# Reshaping a minibinder against an Agrilactobacillus acyl-CoA hydrolase

The surface our binder covers on this Agrilactobacillus acyl-CoA hydrolase combines β-strands, two helices and several loops. It offers nonpolar side chains, exposed backbone and a scattering of charges. The binder has 71 residues in three helices, and meets this surface mainly with the second and third.

Target sequence: MDNPRQVITCKQTLAISNHRVFPQDLNNFGFMFGGRLLNLLDDVASISVSRFIRMKTVTAAIDQFNFIKSFQKDDAVCIETYVSGAGHRSIEIFAKVMGENLFTGERYLGATAFMTFVLQDHKVVTNELKPETAEEIAVVGSYEQRRATRKQELAANAKIGESLDLSLPWKINHHS

Starting binder: SEPFRLSRELRRLLRAMRRAAEEAGDEIAEIYYRGAVRAVRRNSGNPLQVAIAIEFFAGKLERHLEELRAS

Computed backbone of the complex, before any changes:
């Protein structure tokens, strides 16, 4: 019995879900679902993570959410996710939220996002990721730059997180 | 030059999340609270996205706490 480190392709981690767009599913900005979109993304993304590594994870961040084009009433929305990078204890997922006209079959990009999952119980990433398509190679190839940028942003804003005033504005000097 | 401001409701929610994560005292709860804080840092120019992300992590935290109580 051996314990191989596996090479997992982005395609092997691909997870997909499809949903109809109804008028009540769009927010005031023409993007679908509001919080529903993030819940759907999280569910689909967690499947991609499990296909990369069969360990428990939790969602730690929603990174670089880009809204590109509003979805249309009566279109379908297809959420497509795959693993786009991995660190020591973390796994990055790239998500495409595609719109589809159900009468013509035309597809368009509505949104993209990156999400970060972290392994539980002090586990570390033991598998290797292999991109194959031009898109996957570009997305995976820029992972270290995205990670460095996020690290710089978090360091630059660390005091904000520690200093967030969560009190009610009219009770600033309550403690004396 | 004015810092990004959260709505009163979102500030109250973040405060509740902070207290709940501190009371739970476990890594998963802390990760979800930090996720909400990170959403403020990264999406400060898009108030709808900030609200949606905070509410997402609040839901994850709530479900986690329910699972802890059920076990």
């Amino acid at each position: 019995m051996d314990n191989p480190r596996q090479v997992i392709t982005c395609k092997q981690t691909l997870a997909i879900s499809n949903h109809r767009v109804f008028p009540q599913d769009l927010n005031n900005f023409g993007f679908m679902f509001g919080g529903r979109l993030l819940n759907l993304l999280d569910d689909v993304a967690s499947i991609s993570v499990s296909r990369f590594i069969r360990m428990k994870t939790v969602t730690a961040a929603i990174d670089q959410f880009n809204f590109i084009k509003s979805f249309q009433k009566d279109d379908a929305v297809c959420i497509e996710t795959y693993v786009s990078g991995a660190g020591h204890r973390s796994i990055e997922i790239f998500a495409k939220v595609m719109g589809e006209n159900l009468f013509t079959g035309e597809r368009y990009l509505g949104a993209t996002a990156f999400m970060t999952f972290v392994l539980q119980d002090h586990k570390v990433v033991t598998n290797e990721l292999k991109p194959e398509t031009a898109e996957e190679i570009a997305v995976v190839g820029s992972y270290e730059q995205r990670r460095a940028t996020r690290k710089q942003e978090l360091a630059a804003n660390a005091k904000i997180g520690e200093s967030l005033d969560l009190s009610l504005p009219w009770k600033i000097n309550h403690h004396s | 030059s004015e810092p990004f401001r959260l709505s009163r409701e979102l500030r109250r929610l973040l405060r509740a999340m902070r207290r709940a994560a501190e009371e739970a005292g476990d890594e998963i709860a802390e990760i979800y609270y930090r996720g909400a804080v990170r959403a403020v840092r990264r999406n400060s120019g898009n108030p709808l996205q900030v609200a949606i992300a905070i509410e997402f992590f609040a839901g994850k935290l709530e479900r986690h706490l329910e699972e802890l109580r059920a076990s």

Every structure and every verdict on binding here is computed, not measured. Each mutant is built on and compared with the best design so far, called the template. Swaps always refer to the binder.

## 1. I31L and L48F

In the model, I31L with L48F renders the binder less sticky toward the target. The binder's Ile31 rests on the target's Val58 and Ala60, whereas leucine only grazes them and Val118. On helix 3, residue 48 moves from the target's Phe29 to Phe67. Leucine branches farther from the backbone than isoleucine and may fit the strand less snugly, though neither swap is isolated. The template stays.

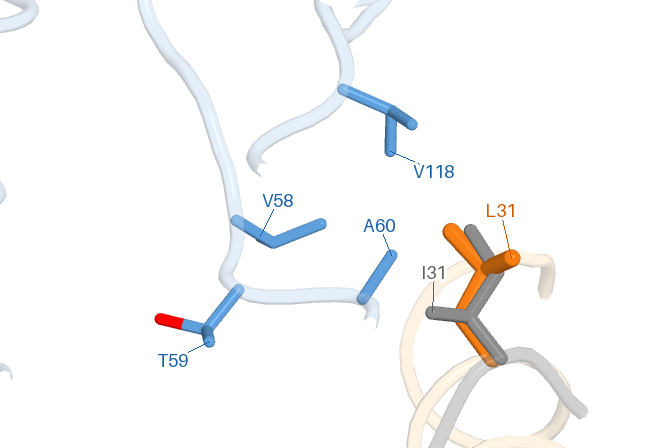
I31L beside the target's Val58, Ala60 and Val118, with the old side chain gray, the new one orange and target residues blue. Here and below, any dashes link polar atoms that lie close in one sampled model; only those that persist from model to model count as bonds in the text.

## 2. L14V, I31M and R42Y

L14V, I31M and R42Y versus the template: predicted to be far weaker. Binder residue 14 has no steady target contact either way. Met31 reaches the target's Val58 and Val118 but leaves Ala60. Tyr42 gives up arginine's salt bridge to the target's Asp63 and lies against Arg150, Glu153 and Leu154. The binder's Arg38 takes over that bridge but loses its hydrogen bond to the target's Ala60 backbone. Loosening around Ala60 may contribute to the drop. Nothing carries forward.

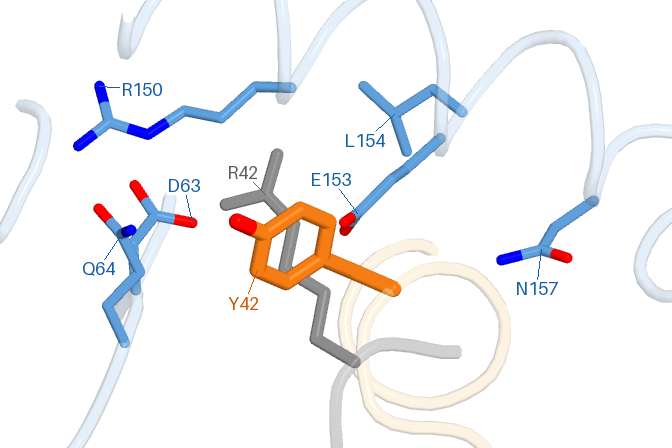
R42Y with the target's Asp63, Arg150, Glu153 and Leu154.

## 3. I52V and F56I

From what the model says, I52V with F56I likely diminishes binding severely. No reliable bound arrangement emerges, so we have only the old contacts to read. The binder's Ile52 sits on the target's Gly34 and Leu38, while Phe56 spans Leu38, Asp42, Thr59 and Ile62. That ring links a target helix to a strand, and isoleucine plausibly cannot cover both. We keep the template.

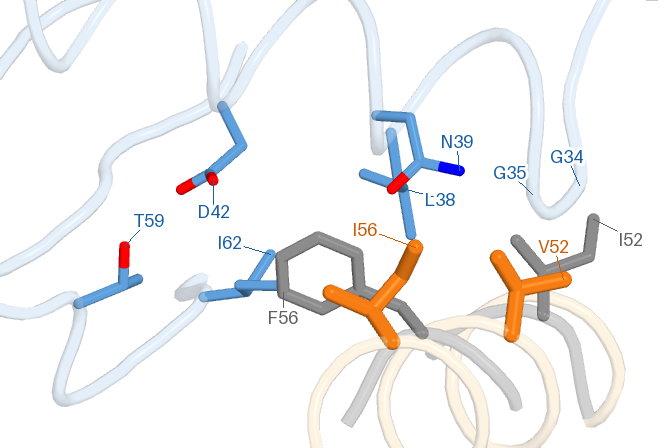
F56I and I52V near the target's Gly34, Leu38, Asp42, Thr59 and Ile62.

## 4. R42S and Q49I

R42S and Q49I render the modelled binder stickier. The binder's Arg42 pairs with the target's Asp63 but also sits near the positive Arg150. Serine hydrogen-bonds to Asp63 without that repulsion, and the neighboring binder residue Asn43 gains a hydrogen bond to the target's Ile62 backbone. Meanwhile, Gln49 on the target's Phe67 becomes Ile49 on Phe65, a good nonpolar match. Either change could help, and both enter the template.

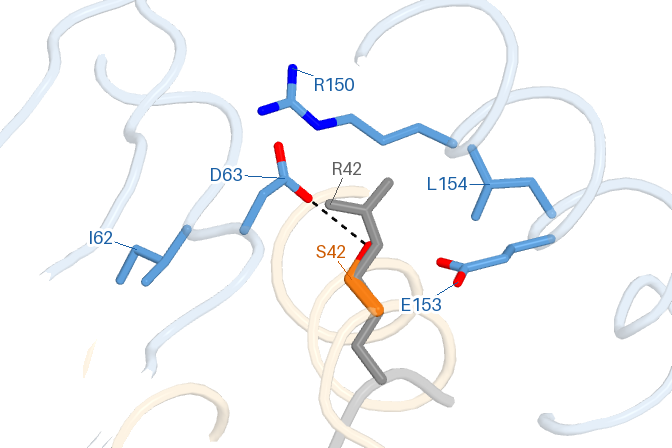
R42S with the target's Ile62, Asp63 and Arg150.

## 5. A53I

A53I versus the template: stronger, by prediction. Ala53, on the binder's third helix, hardly reaches the target's Leu38 and Ile62. Isoleucine packs against Ile62, and the binder shifts its position. This lone swap earns the credit, probably because the larger side chain fills a gap over nonpolar surface. It carries forward.

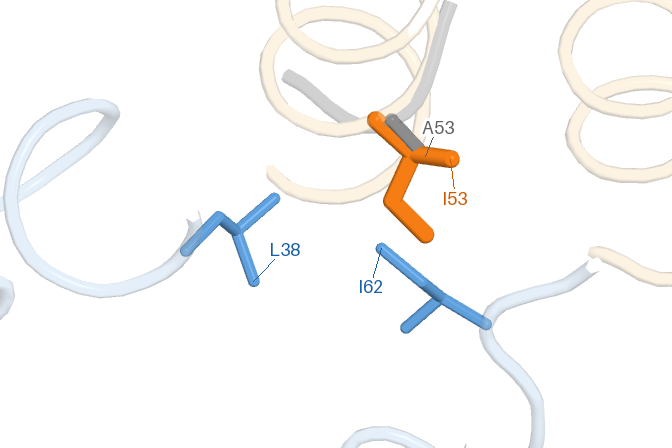
A53I beside the target's Leu38 and Ile62.

## 6. I31R and F57Y

The model suggests that I31R with F57Y greatly diminishes binding. Binder residue 31 keeps the target's Val118 but leaves Val58 and Ala60, and now brings a positive charge near Arg89. Phe57 lies along the target strand from Thr59 to Ile62; tyrosine instead hydrogen-bonds to the Ala60 and Ala61 backbone. The binder's Ile28 also loses the target's Val58. The new hydrogen bonds seem not to repay the lost packing and added repulsion, and the template stands.

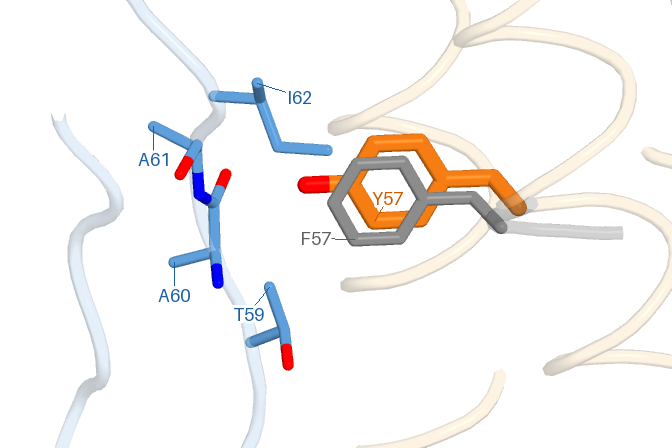
F57Y along the target's Thr59, Ala60, Ala61 and Ile62.

## 7. I28M, S42V and F57P

I28M, S42V and F57P render the binder far less sticky in the prediction. The model finds no convincing way to dock it. In the template, Ile28 touches the target's Val58, Ser42 lies lightly by Asp63, and Phe57 covers Thr59 through Ile62. Proline is the natural suspect, since it removes the ring and disrupts helical hydrogen bonding, but the other swaps may contribute. All three are dropped.

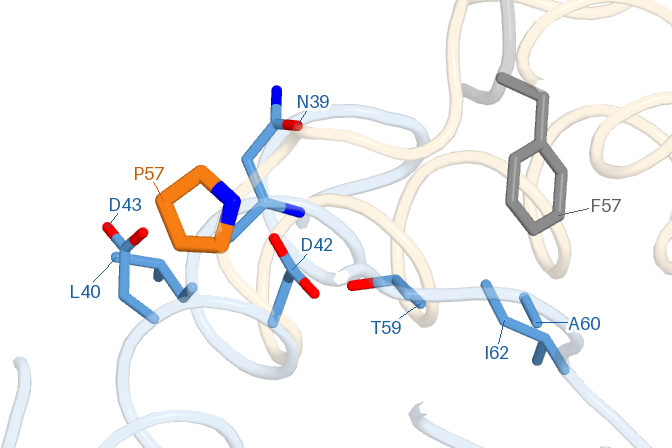
F57P laid onto the template's pose, near the target's Thr59, Ala60 and Ile62.

## 8. R8A and L48F

R8A and L48F versus the template: computed to be about equivalent. Residue 8, on the binder's first helix, has no steady target contact before or after. Leu48, which in this template touches the target's Phe31, becomes a phenylalanine on Phe67. Trading one aromatic partner for another may be an even exchange. Neither swap is kept.

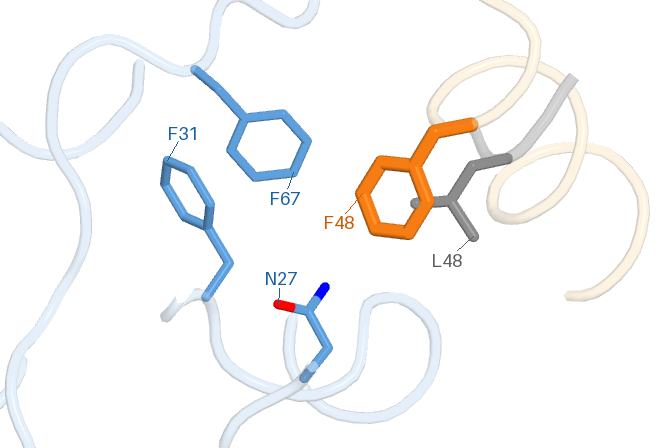
L48F with the target's Phe31 and Phe67.

## 9. N43R, L48V and I52V

According to the model, N43R, L48V and I52V likely have little effect on binding. Like the asparagine before it, the binder's Arg43 only brushes the target's Glu153, now along with Ala156 and Asn157. As the binder shifts, residue 48 moves from the target's Phe31 to Phe29, and Val52 keeps Gly34 and Leu38 while adding Phe33. Valine is tolerated at 52 here, which points toward F56I as the trouble in mutant 3. The template is unchanged.

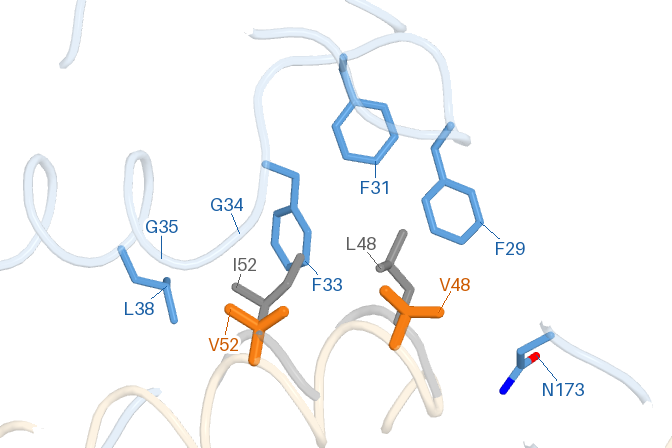
I52V and L48V among the target's Phe29, Phe31, Phe33, Gly34 and Leu38.

## 10. I31T and L48I

I31T and L48I leave the modelled binder about as sticky as before. Thr31 loses the target's Val118 but holds Val58 and Ala60, and residue 48 trades the target's Phe31 for Phe29. Threonine branches at the β-carbon just as isoleucine does, whereas leucine, methionine and arginine do not. Shape may therefore matter at 31, although every swap there comes with others. We stay with the template.

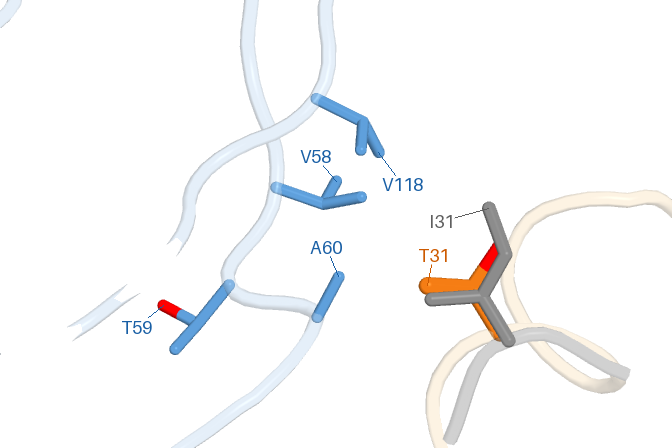
I31T against the target's Val58, Ala60 and Val118.

## 11. R11M, I49Y and I52F

R11M, I49Y and I52F versus the template: roughly equal in predicted strength. Met11 settles on the target's Leu166, which arginine only skims. Tyr49 keeps the target's Phe65, while Phe52 keeps Gly34 but loses Leu38. The binder shifts, its Arg41 hydrogen-bonding to the target's Asn157 and its Ser42 engaging Asp63 and the Gln64 backbone. The contacts do not explain why these additions bring no net gain. None of the swaps is adopted.

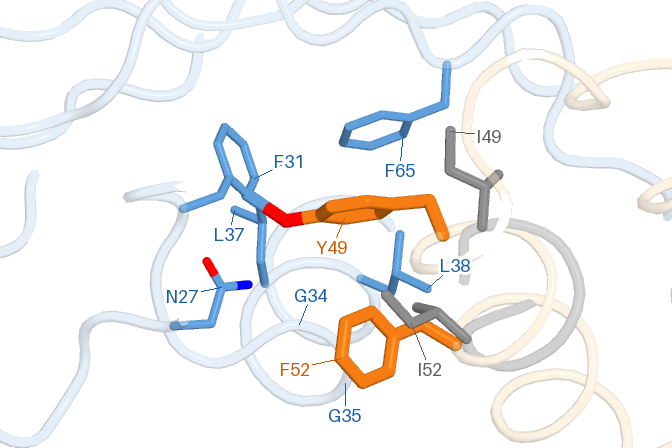
I49Y and I52F near the target's Gly34, Leu38 and Phe65.

## 12. R18Q and F57L

From what the model says, R18Q with F57L likely leaves binding much the same. Binder residue 18 loses a faint touch on the target's Leu166, and Leu57 only grazes Thr59 and Ala60 where the ring lay along the strand. The binder shifts: Phe56 leaves the target's Thr59, Arg38 trades Leu154 for a hydrogen bond to Thr116, and Ser42 engages Asp63 and Gln64. These new contacts may compensate, so a ring at 57 seems dispensable here. The template remains.

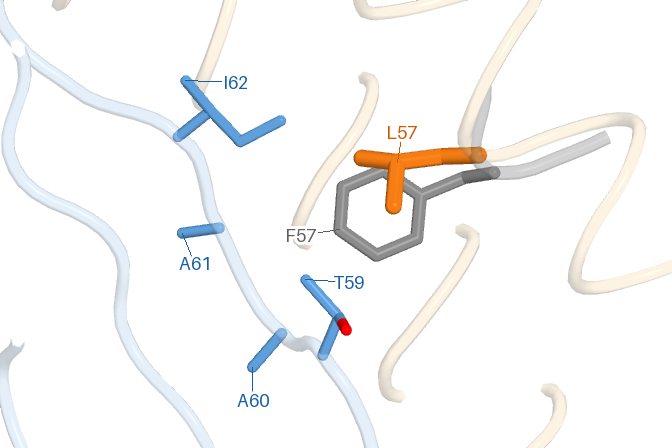
F57L along the target's strand from Thr59 to Ile62.

## 13. R41V, L48F and I52A

In the prediction, R41V, L48F and I52A render the binder stickier. Arg41, late in helix 2, contacts the target's Leu154 and Asn157; valine sits on Glu153 and Asn157. Residue 48 moves from the target's Phe31 to Phe29, and Ala52 gives up Gly34 and scarcely reaches Leu38. The binder's Ser42 now packs against the target's Asp63, and Asn43 hydrogen-bonds to the Gln64 backbone. Smaller side chains may let this region settle closer, but no swap can claim the gain alone. All three join the template.

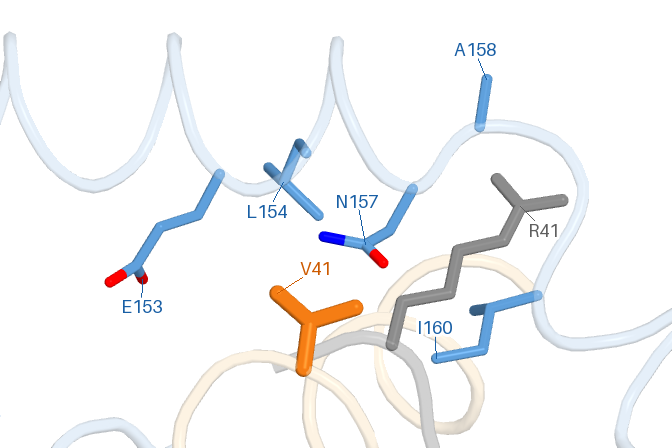
R41V beside the target's Glu153, Leu154 and Asn157.

## 14. V41R, S44R and H64R

V41R, S44R and H64R versus the template: equivalent, in the model. Restored Arg41 keeps the target's Asn157 but not Glu153, and binder residues 44 and 64 have no steady contact before or after. The salt bridge from the binder's Glu27 to the target's Arg89 disappears without evident cost. Undoing R41V is tolerated, which suggests that valine alone does not account for the previous gain. The template holds.

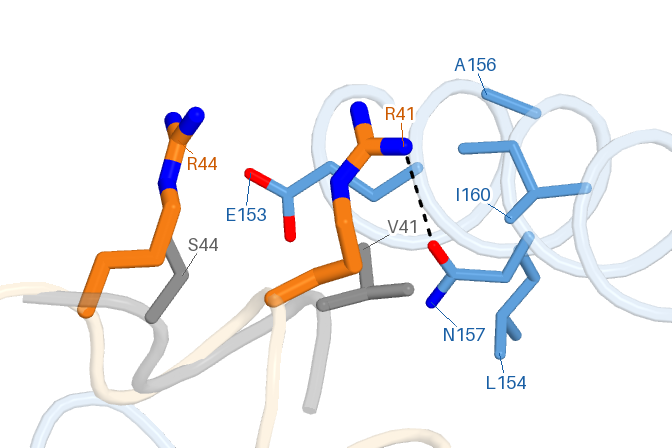
V41R and S44R near the target's Glu153, Leu154 and Asn157.

## 15. A29V

The model indicates that A29V likely diminishes binding sharply. No dependable complex is predicted, yet Ala29, on the binder's second helix, has no steady target contact, so the interface offers no explanation. Valine is bulkier and less suited to helices than alanine, and it may disturb the binder's own fold. Ala29 stays.

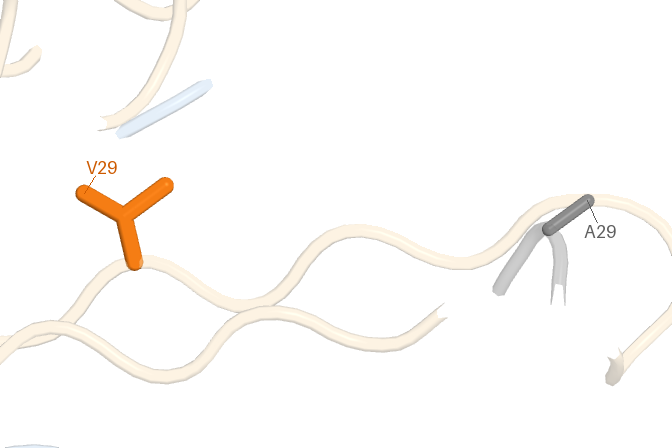
A29V laid onto the template's pose, with no target residue close enough to draw.

## 16. E2L and S44R

E2L and S44R render the binder no more or less sticky, by prediction. Binder residue 2 has no steady target contact in either form. In the loop after helix 2, Arg44 forms a salt bridge to the target's Glu153 that serine lacks. Exposed charges are already well hydrated, which may be why pairing them adds little. Neither swap is retained.

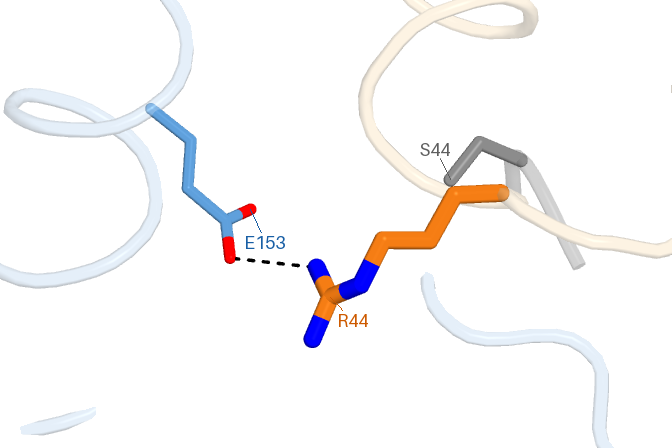
S44R with the target's Glu153.

## What this target wants from a binder

The best design is mutant 13, carrying R41V, R42S, L48F, Q49I, I52A and A53I. Its interface is confidently modelled, and it is predicted to bind far better than the starting design.

Final binder: SEPFRLSRELRRLLRAMRRAAEEAGDEIAEIYYRGAVRAVVSNSGNPFIVAAIIEFFAGKLERHLEELRAS

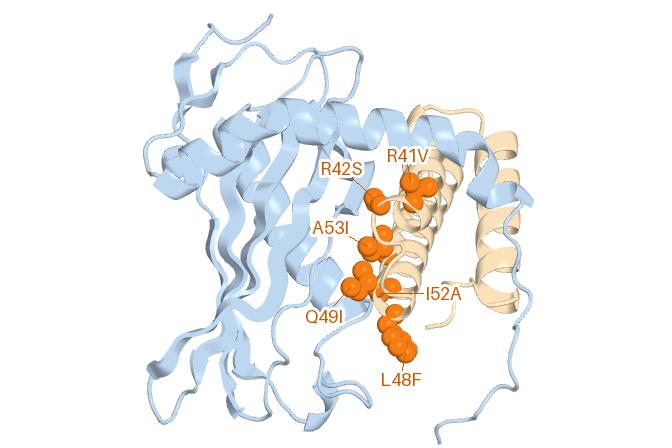
The final complex, with the target pale blue, the binder pale orange and side chains that differ from the start as orange spheres.

The predictions favor nonpolar cover over the target strand from Val58 to Ile62 and the nearby Leu38. The binder's Ile28, Ile31 and Tyr32 gather on the target's Val58, while Ile53, Phe56 and Phe57 cover the rest. Isoleucine at 53 has the clearest support. The results also lean toward a large ring at 56, a β-branched residue at 31, and phenylalanine or leucine at 57.

Beside this core, the favored design places a small polar Ser42 against the target's Asp63, with the binder's Asn43 bonding to the backbone of Ile62, Gln64 and Phe65. Binder positions 48 and 49 meet the target's phenylalanines and accept more than one hydrophobic shape, and 52 tolerates sizes from alanine to phenylalanine. The binder's Arg38 and Lys60 pair with the target's Asp63 and Asp42, respectively, though neither is tested by a swap.

The predictions argue against valine at binder position 29. With less certainty, because these swaps come in groups, they also disfavor isoleucine at 56, proline or tyrosine at 57, tyrosine at 42, and leucine, methionine or arginine at 31. An extra salt bridge at the rim brings no predicted gain.